Client: How does an antibody grip a site that mixes oily side chains, which tend to shun water, with charged ones that are costly to take out of it? The target is an FHA domain protein from Streptosporangiales.

Target sequence: MNEVGRGGARWRAIVGADPAYYQYMVDQGMLDPERIVFPVGLRRRGVPLEGERVRVGRGNRARGLVPEIDLGGTGGDPAVSQIHAVLLARPGGTWVLIDPGSTNGTTINGTADPIGRDVAVPLNDGDRIYLGAWTVIILQKGWSR

Starting antibody Fv: VH: QVQLVQSGAEVKKPGSSVKVSCKASGYNVDYHAIHWVRQAPGQGLEWMGWILIGYGYKQYNEKFKGRVTITADKSTSTAYMELSSLRSEDTAVYYCARNNRALDYWGQGTTVTVSS VL: DIQMTQSPSSLSASVGDRVTITCKASQNINKYLAWYQQKPGKAPKSLISSATRLQSGVPSRFSGSGSGTDFTLTISSLQPEDFATYFCQQDSSSTRTFGQGTKVEIK

Structure prediction before any mutation:
Amino acid sequence: MNEVGRGGARWRAIVGADPAYYQYMVDQGMLDPERIVFPVGLRRRGVPLEGERVRVGRGNRARGLVPEIDLGGTGGDPAVSQIHAVLLARPGGTWVLIDPGSTNGTTINGTADPIGRDVAVPLNDGDRIYLGAWTVIILQKGWSR
Amino acid sequence: QVQLVQSGAEVKKPGSSVKVSCKASGYNVDYHAIHWVRQAPGQGLEWMGWILIGYGYKQYNEKFKGRVTITADKSTSTAYMELSSLRSEDTAVYYCARNNRALDYWGQGTTVTVSS
Amino acid sequence: DIQMTQSPSSLSASVGDRVTITCKASQNINKYLAWYQQKPGKAPKSLISSATRLQSGVPSRFSGSGSGTDFTLTISSLQPEDFATYFCQQDSSSTRTFGQGTKVEIK
Repeated sequence: MNEVGRGGARWRAIVGADPAYYQYMVDQGMLDPERIVFPVGLRRRGVPLEGERVRVGRGNRARGLVPEIDLGGTGGDPAVSQIHAVLLARPGGTWVLIDPGSTNGTTINGTADPIGRDVAVPLNDGDRIYLGAWTVIILQKGWSR
Repeated sequence: QVQLVQSGAEVKKPGSSVKVSCKASGYNVDYHAIHWVRQAPGQGLEWMGWILIGYGYKQYNEKFKGRVTITADKSTSTAYMELSSLRSEDTAVYYCARNNRALDYWGQGTTVTVSS
Repeated sequence: DIQMTQSPSSLSASVGDRVTITCKASQNINKYLAWYQQKPGKAPKSLISSATRLQSGVPSRFSGSGSGTDFTLTISSLQPEDFATYFCQQDSSSTRTFGQGTKVEIK
């Protein structure tokens, strides 16, 4: 019986605030630190990647738009678009990243240039997605609990 | 090499529909969206929407208010654009184009003429 | 929608001239701007992505500059094959828009 692979395709996103990314955005003149304050003490949270599509953004609750990775509300990142990024499941349980048209762009792994719009970028275990004023999303393959 | 080959020219009556195909080859359709762009005679370019063929994930220009339907068949690497309730102002050349930071490869265009 | 306004709408120039075309966005689009060349009866051809990035196979006489709202395409020494219509396009928002075009004609 081929039972060996049942747990190996599970992924989650570790969502948090990255102070180095925030400082980079300040240094580049991309945000005003007196208007957008780094959320000291914000804990990382894990969001399982499930289904075929995972939306990332601050949403729009008045219109019923609640992304699976919700970066809105109290403690949210004000520089994140309503739908900033989308993760799409591939056959075989891997994921790709799309930026469908965010205001401020999306970067991966500390590269300076944002990813292309409407280009599917394959994601690997440990990849770091940066968006908004301070948000990092860290991809984690395999489950811990 | 990347190639986008579109279906042939069409002449349509007002109120009918047209469906234009765009067959992609020479790259992995899982990674680059196909955009639809039209150009009326003597006019500029107008973006209609896009689709990722491998996922069926798509977006539309709101201007077309449900008249446009963009679909794909992954098994043939083909994107489709259907425009319904045709009017004379829909007379245009319809292009598909691959996105890679810009629309870097374009189909040859499909002329759609709407006349009574 | 983000409006893209090109200037001029047309211009006449001679081979060897330096040609400058501008594109203004109605709001900040960062560097999410592309330039295209189109000859009559042909599909557009990509010249520049990300405001400044020269596409493969495009002659070095073409260059792009700008960010935010004001962008420029420059042809440093116009060649006979450069007589065409040029379009800018933003992809900052989910709804993409093009400038109205700039026709470059032989003087």

Consultant: It needs a partner for each kind of surface. The structures and binding effects here may be plausible, but all are computed and none is measured. Numbering runs sequentially along each chain.

Client: The first round is heavy Gln59Lys. What happens?

Consultant: It is predicted to bind worse. Gln59, in CDR-H2, only grazes target Pro100, and with lysine there is no reliable pose. So faint a contact doesn't explain the loss, though the added charge may be unwelcome.

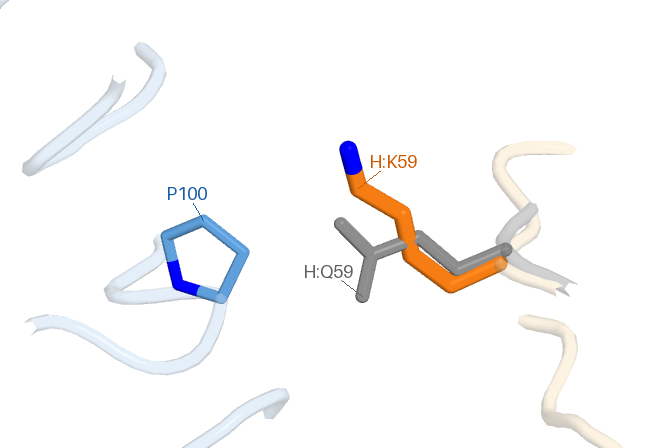
Heavy Gln59Lys beside target Pro100, with the old side chain gray, the new one orange and target residues blue. Each close-up shows one of several predicted models, with close polar atoms joined by dashes; some don't hold up in repeat predictions, and the text doesn't count them.

Client: And heavy Tyr57His, in the same loop?

Consultant: The modelled interaction gets much weaker. Tyr57 lies against the target's strand residues Arg53, Val86 and Leu88, while the histidine variant has no dependable placement. A smaller, more polar ring probably covers this patch poorly.

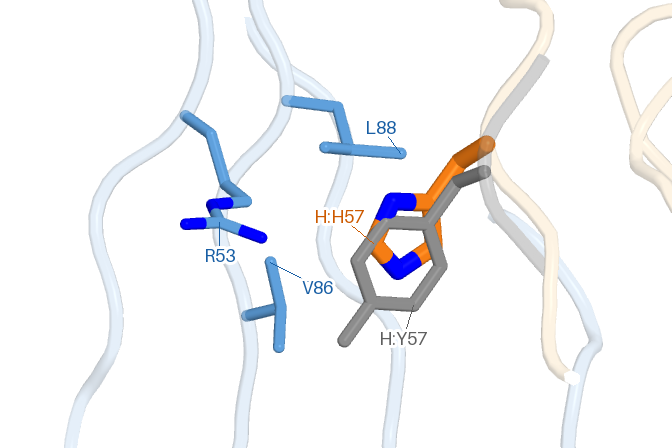
Heavy Tyr57His with target Arg53, Val86 and Leu88.

Client: What about heavy Leu52Ala?

Consultant: The calculation disfavors it. Leu52, also in CDR-H2, rests on target Ile98, which alanine hardly reaches. Heavy Asn99 now packs against target Asp118, but light Asp91 comes near that same negative charge. Lost hydrophobic contact and repulsion may both contribute.

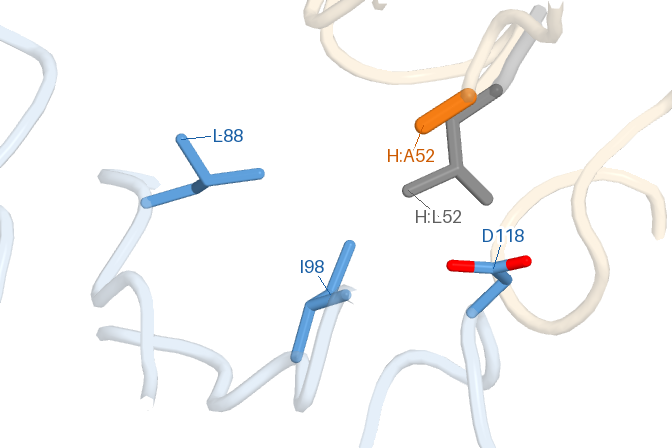
Heavy Leu52Ala with target Leu88, Ile98 and Asp118.

Client: How does heavy Gln59Phe fare?

Consultant: Predicted binding is about the same, so it isn't kept. Phenylalanine finds no lasting contact in place of glutamine's brush with target Pro100, and light Tyr32 loses its hydrogen bond to target Arg117. The ring seems to have nothing to cover.

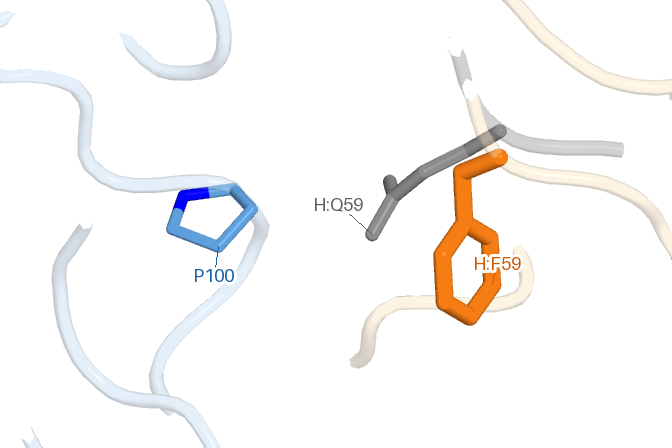
Heavy Gln59Phe with target Pro100.

Client: What does light Asp91Gly do?

Consultant: It is predicted to bind much worse. Asp91, in CDR-L3, lies against target Arg117 and hydrogen-bonds to it through its own backbone. Glycine could still offer that bond, yet no trustworthy pose emerges, suggesting that the side chain matters too.

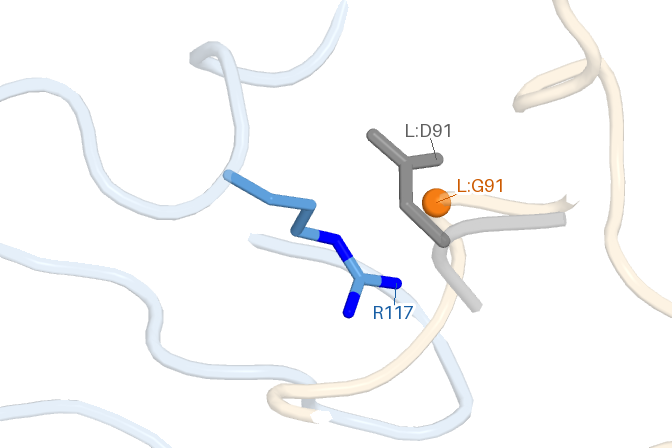
Light Asp91Gly, laid onto the earlier design's pose, with target Arg117.

Client: And light Asp91Phe?

Consultant: That is strongly disfavored by the calculation. Aspartate's contacts with target Arg117 give way to an uncertain pose. Aromatic rings can stack on arginine, but bulk apparently doesn't substitute for a small acidic group here.

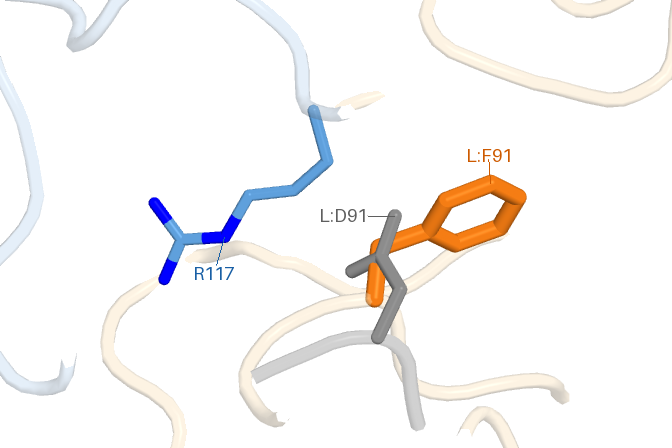
Light Asp91Phe with target Arg117.

Client: What comes of heavy Tyr57Ser?

Consultant: Modelled binding weakens sharply, with no settled pose. Serine retains a hydroxyl but lacks the ring that covers target Arg53, Val86 and Leu88. Together with histidine, this suggests a need for a broad, largely nonpolar face.

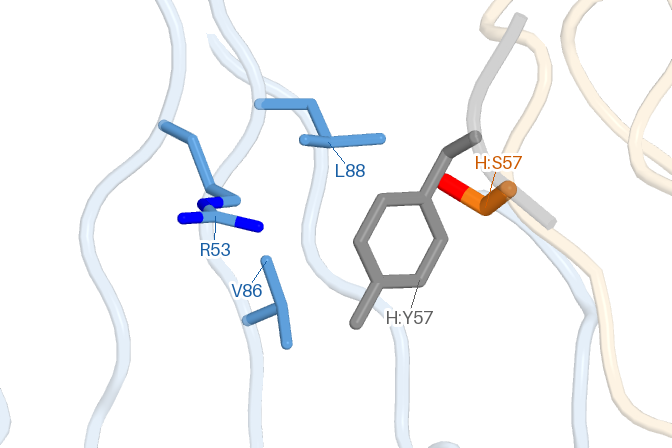
Heavy Tyr57Ser with target Arg53, Val86 and Leu88.

Client: What about light Asp91Trp?

Consultant: The prediction is for much worse binding. The variant has no convincing placement, so aspartate's hold on target Arg117 has no clear successor. Like glycine and phenylalanine, tryptophan removes a negative charge that may complement the arginine.

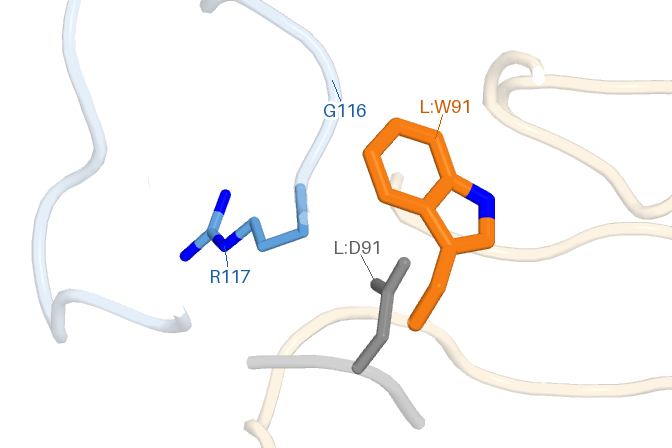
Light Asp91Trp with target Gly116 and Arg117.

Client: And heavy Leu52Ser?

Consultant: The calculation disfavors it heavily and finds no reliable pose. Leucine's packing against target Ile98 is traded for a short polar group. Alanine's milder loss fits the idea that both reach and oiliness count.

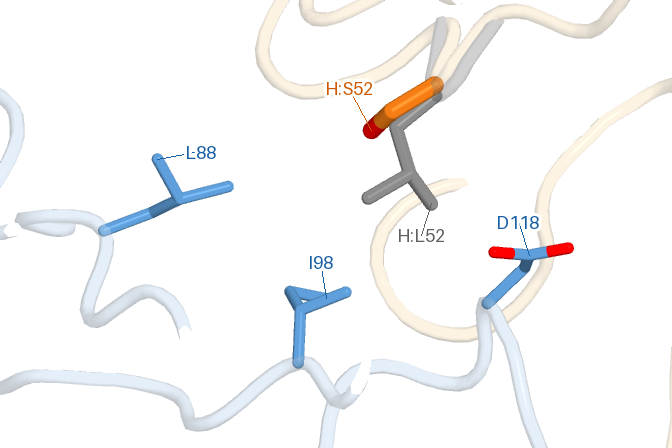
Heavy Leu52Ser, laid onto the earlier design's pose, with target Leu88, Ile98 and Asp118.

Client: What happens with heavy Asn99Ala, in CDR-H3?

Consultant: The modelled interaction gets much stronger, and this becomes the working design. Asparagine hydrogen-bonds to the backbone of target Arg117, whereas alanine only skims Arg117, Asp118 and Val119. The contacts alone don't explain the gain. Perhaps the amide crowds this loop, or its bond fails to repay the cost of shedding water.

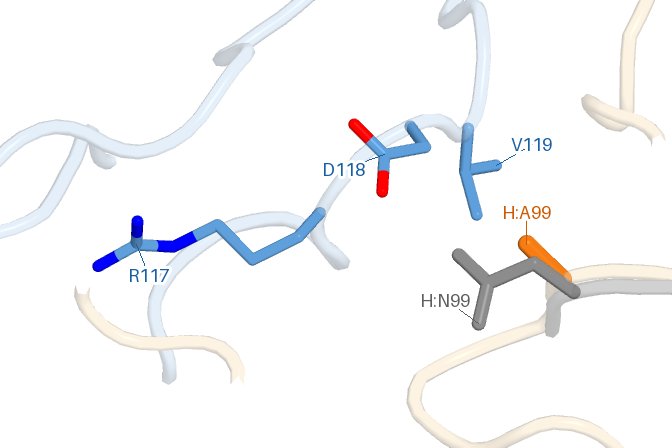
Heavy Asn99Ala with target Arg117, Asp118 and Val119.

Client: And heavy Asn100Gly, next door?

Consultant: It is predicted to bind better and joins Ala99 in the working design. Asparagine grazes target Val119, and glycine grazes both Val119 and Arg117. Heavy Ala99 now packs against target Asp118, and light Ser93 gains a backbone-to-backbone hydrogen bond with target Gly101, though heavy Arg101 loses its bond to the backbone of target Pro114. Glycine may let the loop settle more snugly.

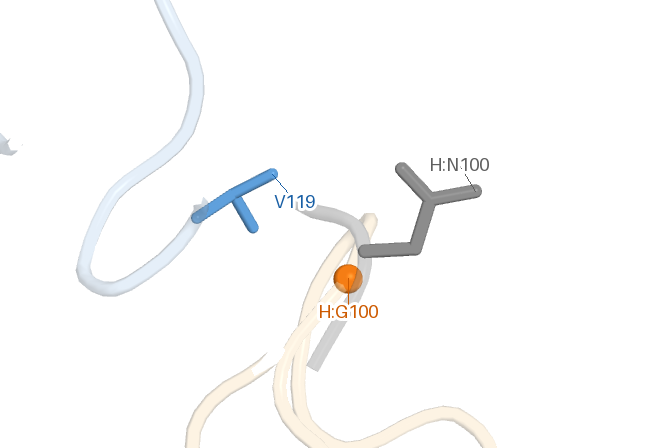
Heavy Asn100Gly with target Val119.

Client: What does light Asp91Trp do in this working design?

Consultant: It is strongly disfavored by the calculation. This time tryptophan keeps the backbone bond and packing with target Arg117. Heavy Trp50 gains contact with target Ile98, and light Ser92 a backbone bond to Arg117, but the new contacts of heavy Ala99 and light Ser93 vanish. The missing charge may matter, and the ring may also displace its neighbors.

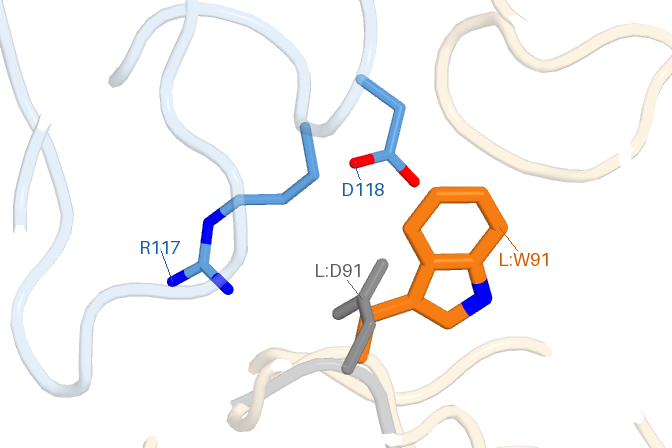
Light Asp91Trp with target Arg117 and Asp118.

Client: How about heavy Tyr31Glu, in CDR-H1?

Consultant: Predicted binding hardly changes, and tyrosine stays. Glutamate preserves the backbone bond to target Ala120 but gives up packing on Ala120 and Pro122. Target Arg90 also loses its salt bridge to heavy Asp30 and its hydrogen bond to heavy Tyr55. These contacts appear individually less important than they look.

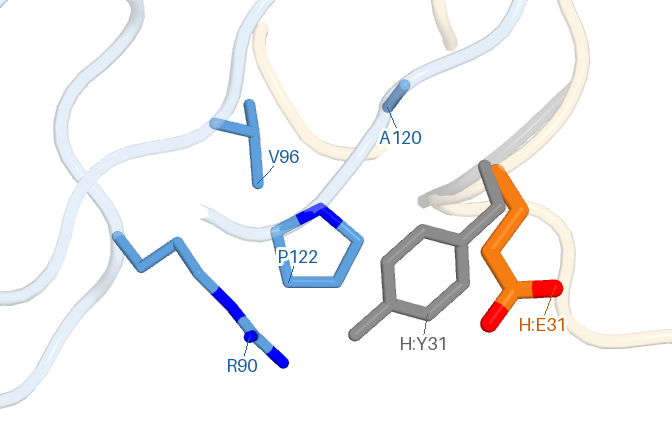
Heavy Tyr31Glu with target Arg90, Val96, Ala120 and Pro122.

Client: And light Ser94Arg?

Consultant: The calculation is essentially indifferent, so it isn't adopted. Serine, in CDR-L3, brushes target Pro100 and Gly101. Arginine packs against Ile83 and Pro100, and light Asn30 gains a hydrogen bond to target Asn104. Restraining a long, flexible side chain may offset the extra contact.

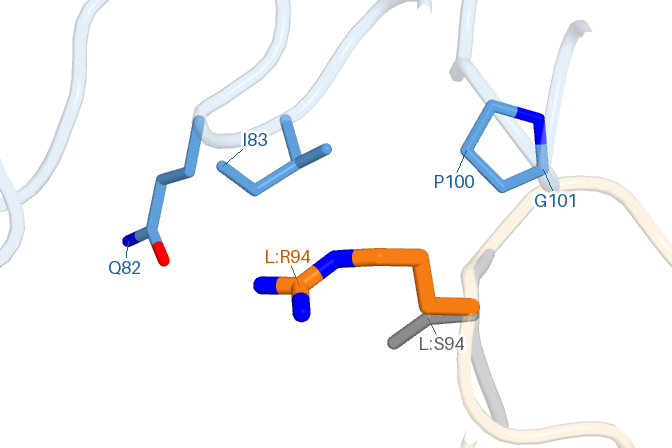
Light Ser94Arg with target Gln82, Ile83, Pro100 and Gly101.

Client: What about light Arg53Lys, in CDR-L2?

Consultant: The modelled interaction is about as strong as before, and arginine remains. It has no persistent target contact, while lysine forms a salt bridge with target Asp113. Such pairs often yield little when water competes for both charges.

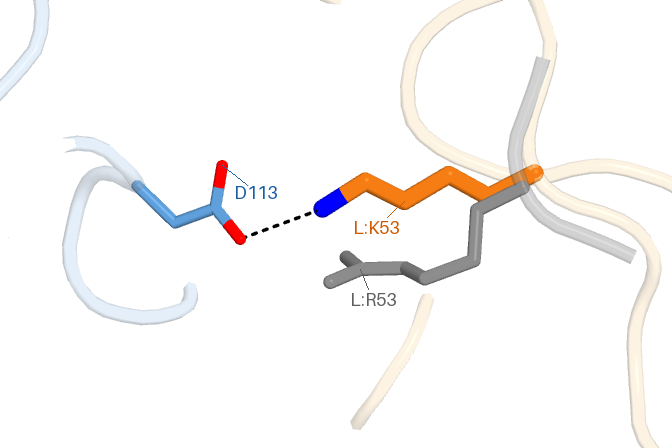
Light Arg53Lys with target Asp113.

Client: And heavy Val29Ser?

Consultant: It is predicted to bind about equally, so the working design stands. Neither side chain at this CDR-H1 position touches the target steadily. Heavy Asp30 loses its salt bridge to target Arg90, again suggesting that this pair is dispensable.

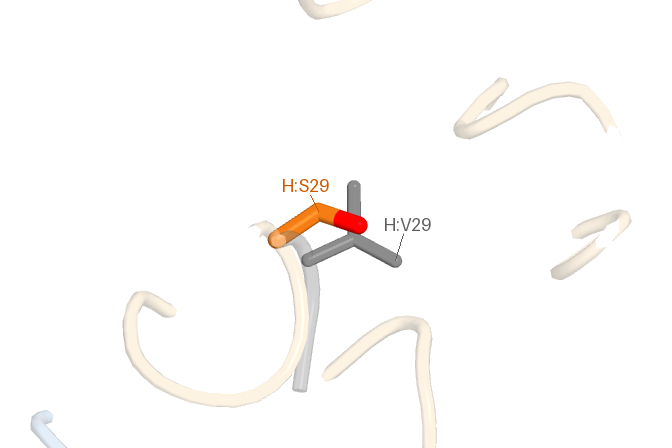
Heavy Val29Ser, with no target residue close enough to be drawn.

Client: What does light Arg96Leu do?

Consultant: The modelled interaction becomes far weaker. Arg96, in CDR-L3, forms a salt bridge with target Asp118 and a hydrogen bond to the backbone of target Pro100, whereas leucine makes no stable contact. New hydrogen bonds, from light Asn30 to target Asn104 and from light Tyr32 to the backbones of Asn104 and Gly105, don't compensate. Asp118, surrounded by antibody residues, probably needs its countercharge.

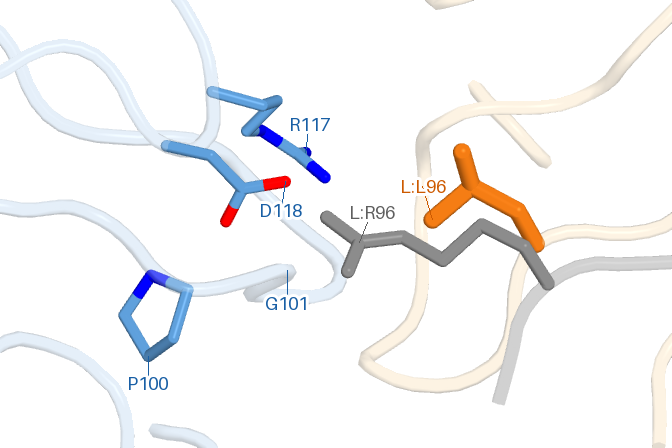
Light Arg96Leu with target Pro100, Gly101, Arg117 and Asp118.

Client: Which design comes out best overall?

Consultant: The one carrying heavy Asn99Ala and Asn100Gly. It is predicted to bind much better than the start, with a confidently modelled interface.

Final sequence: VH: QVQLVQSGAEVKKPGSSVKVSCKASGYNVDYHAIHWVRQAPGQGLEWMGWILIGYGYKQYNEKFKGRVTITADKSTSTAYMELSSLRSEDTAVYYCARAGRALDYWGQGTTVTVSS VL: DIQMTQSPSSLSASVGDRVTITCKASQNINKYLAWYQQKPGKAPKSLISSATRLQSGVPSRFSGSGSGTDFTLTISSLQPEDFATYFCQQDSSSTRTFGQGTKVEIK

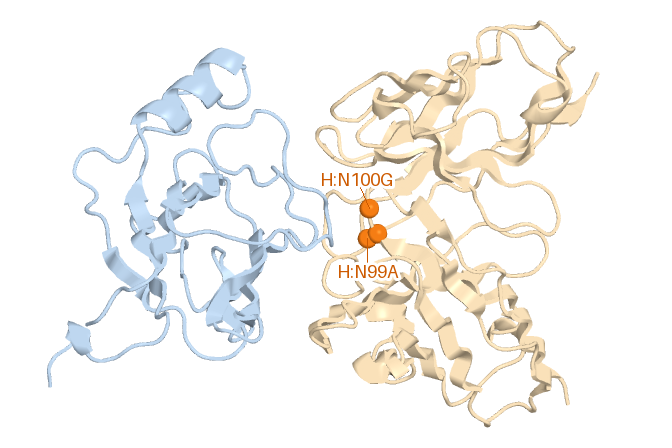
The whole final complex, with the target pale blue, the binder pale orange and side chains that differ from the start as orange spheres.

Client: So what does this target want from a binder?

Consultant: On the strands, the predictions favor broad nonpolar cover: heavy Tyr57 over target Arg53, Val86 and Leu88, and heavy Leu52 against Ile98. Heavy Tyr55 also covers target Leu88, Arg90 and Val96, though no replacement tests it.

At the loop bearing target Arg117 and Asp118, they favor complementary charges, light Asp91 and Arg96, with a small alanine and glycine at heavy 99 and 100. Heavy Ala33, His35 and Trp50 complete the pocket around Asp118 but are likewise untested.

The calculation argues against smaller or more polar residues at heavy 52 and 57, glycine or aromatics at light 91, leucine at light 96 and lysine at heavy 59. Extra contacts from light 53 or 94 bring no clear predicted gain, so the predictions favor a close, chemically matched fit at the core over simply adding contacts.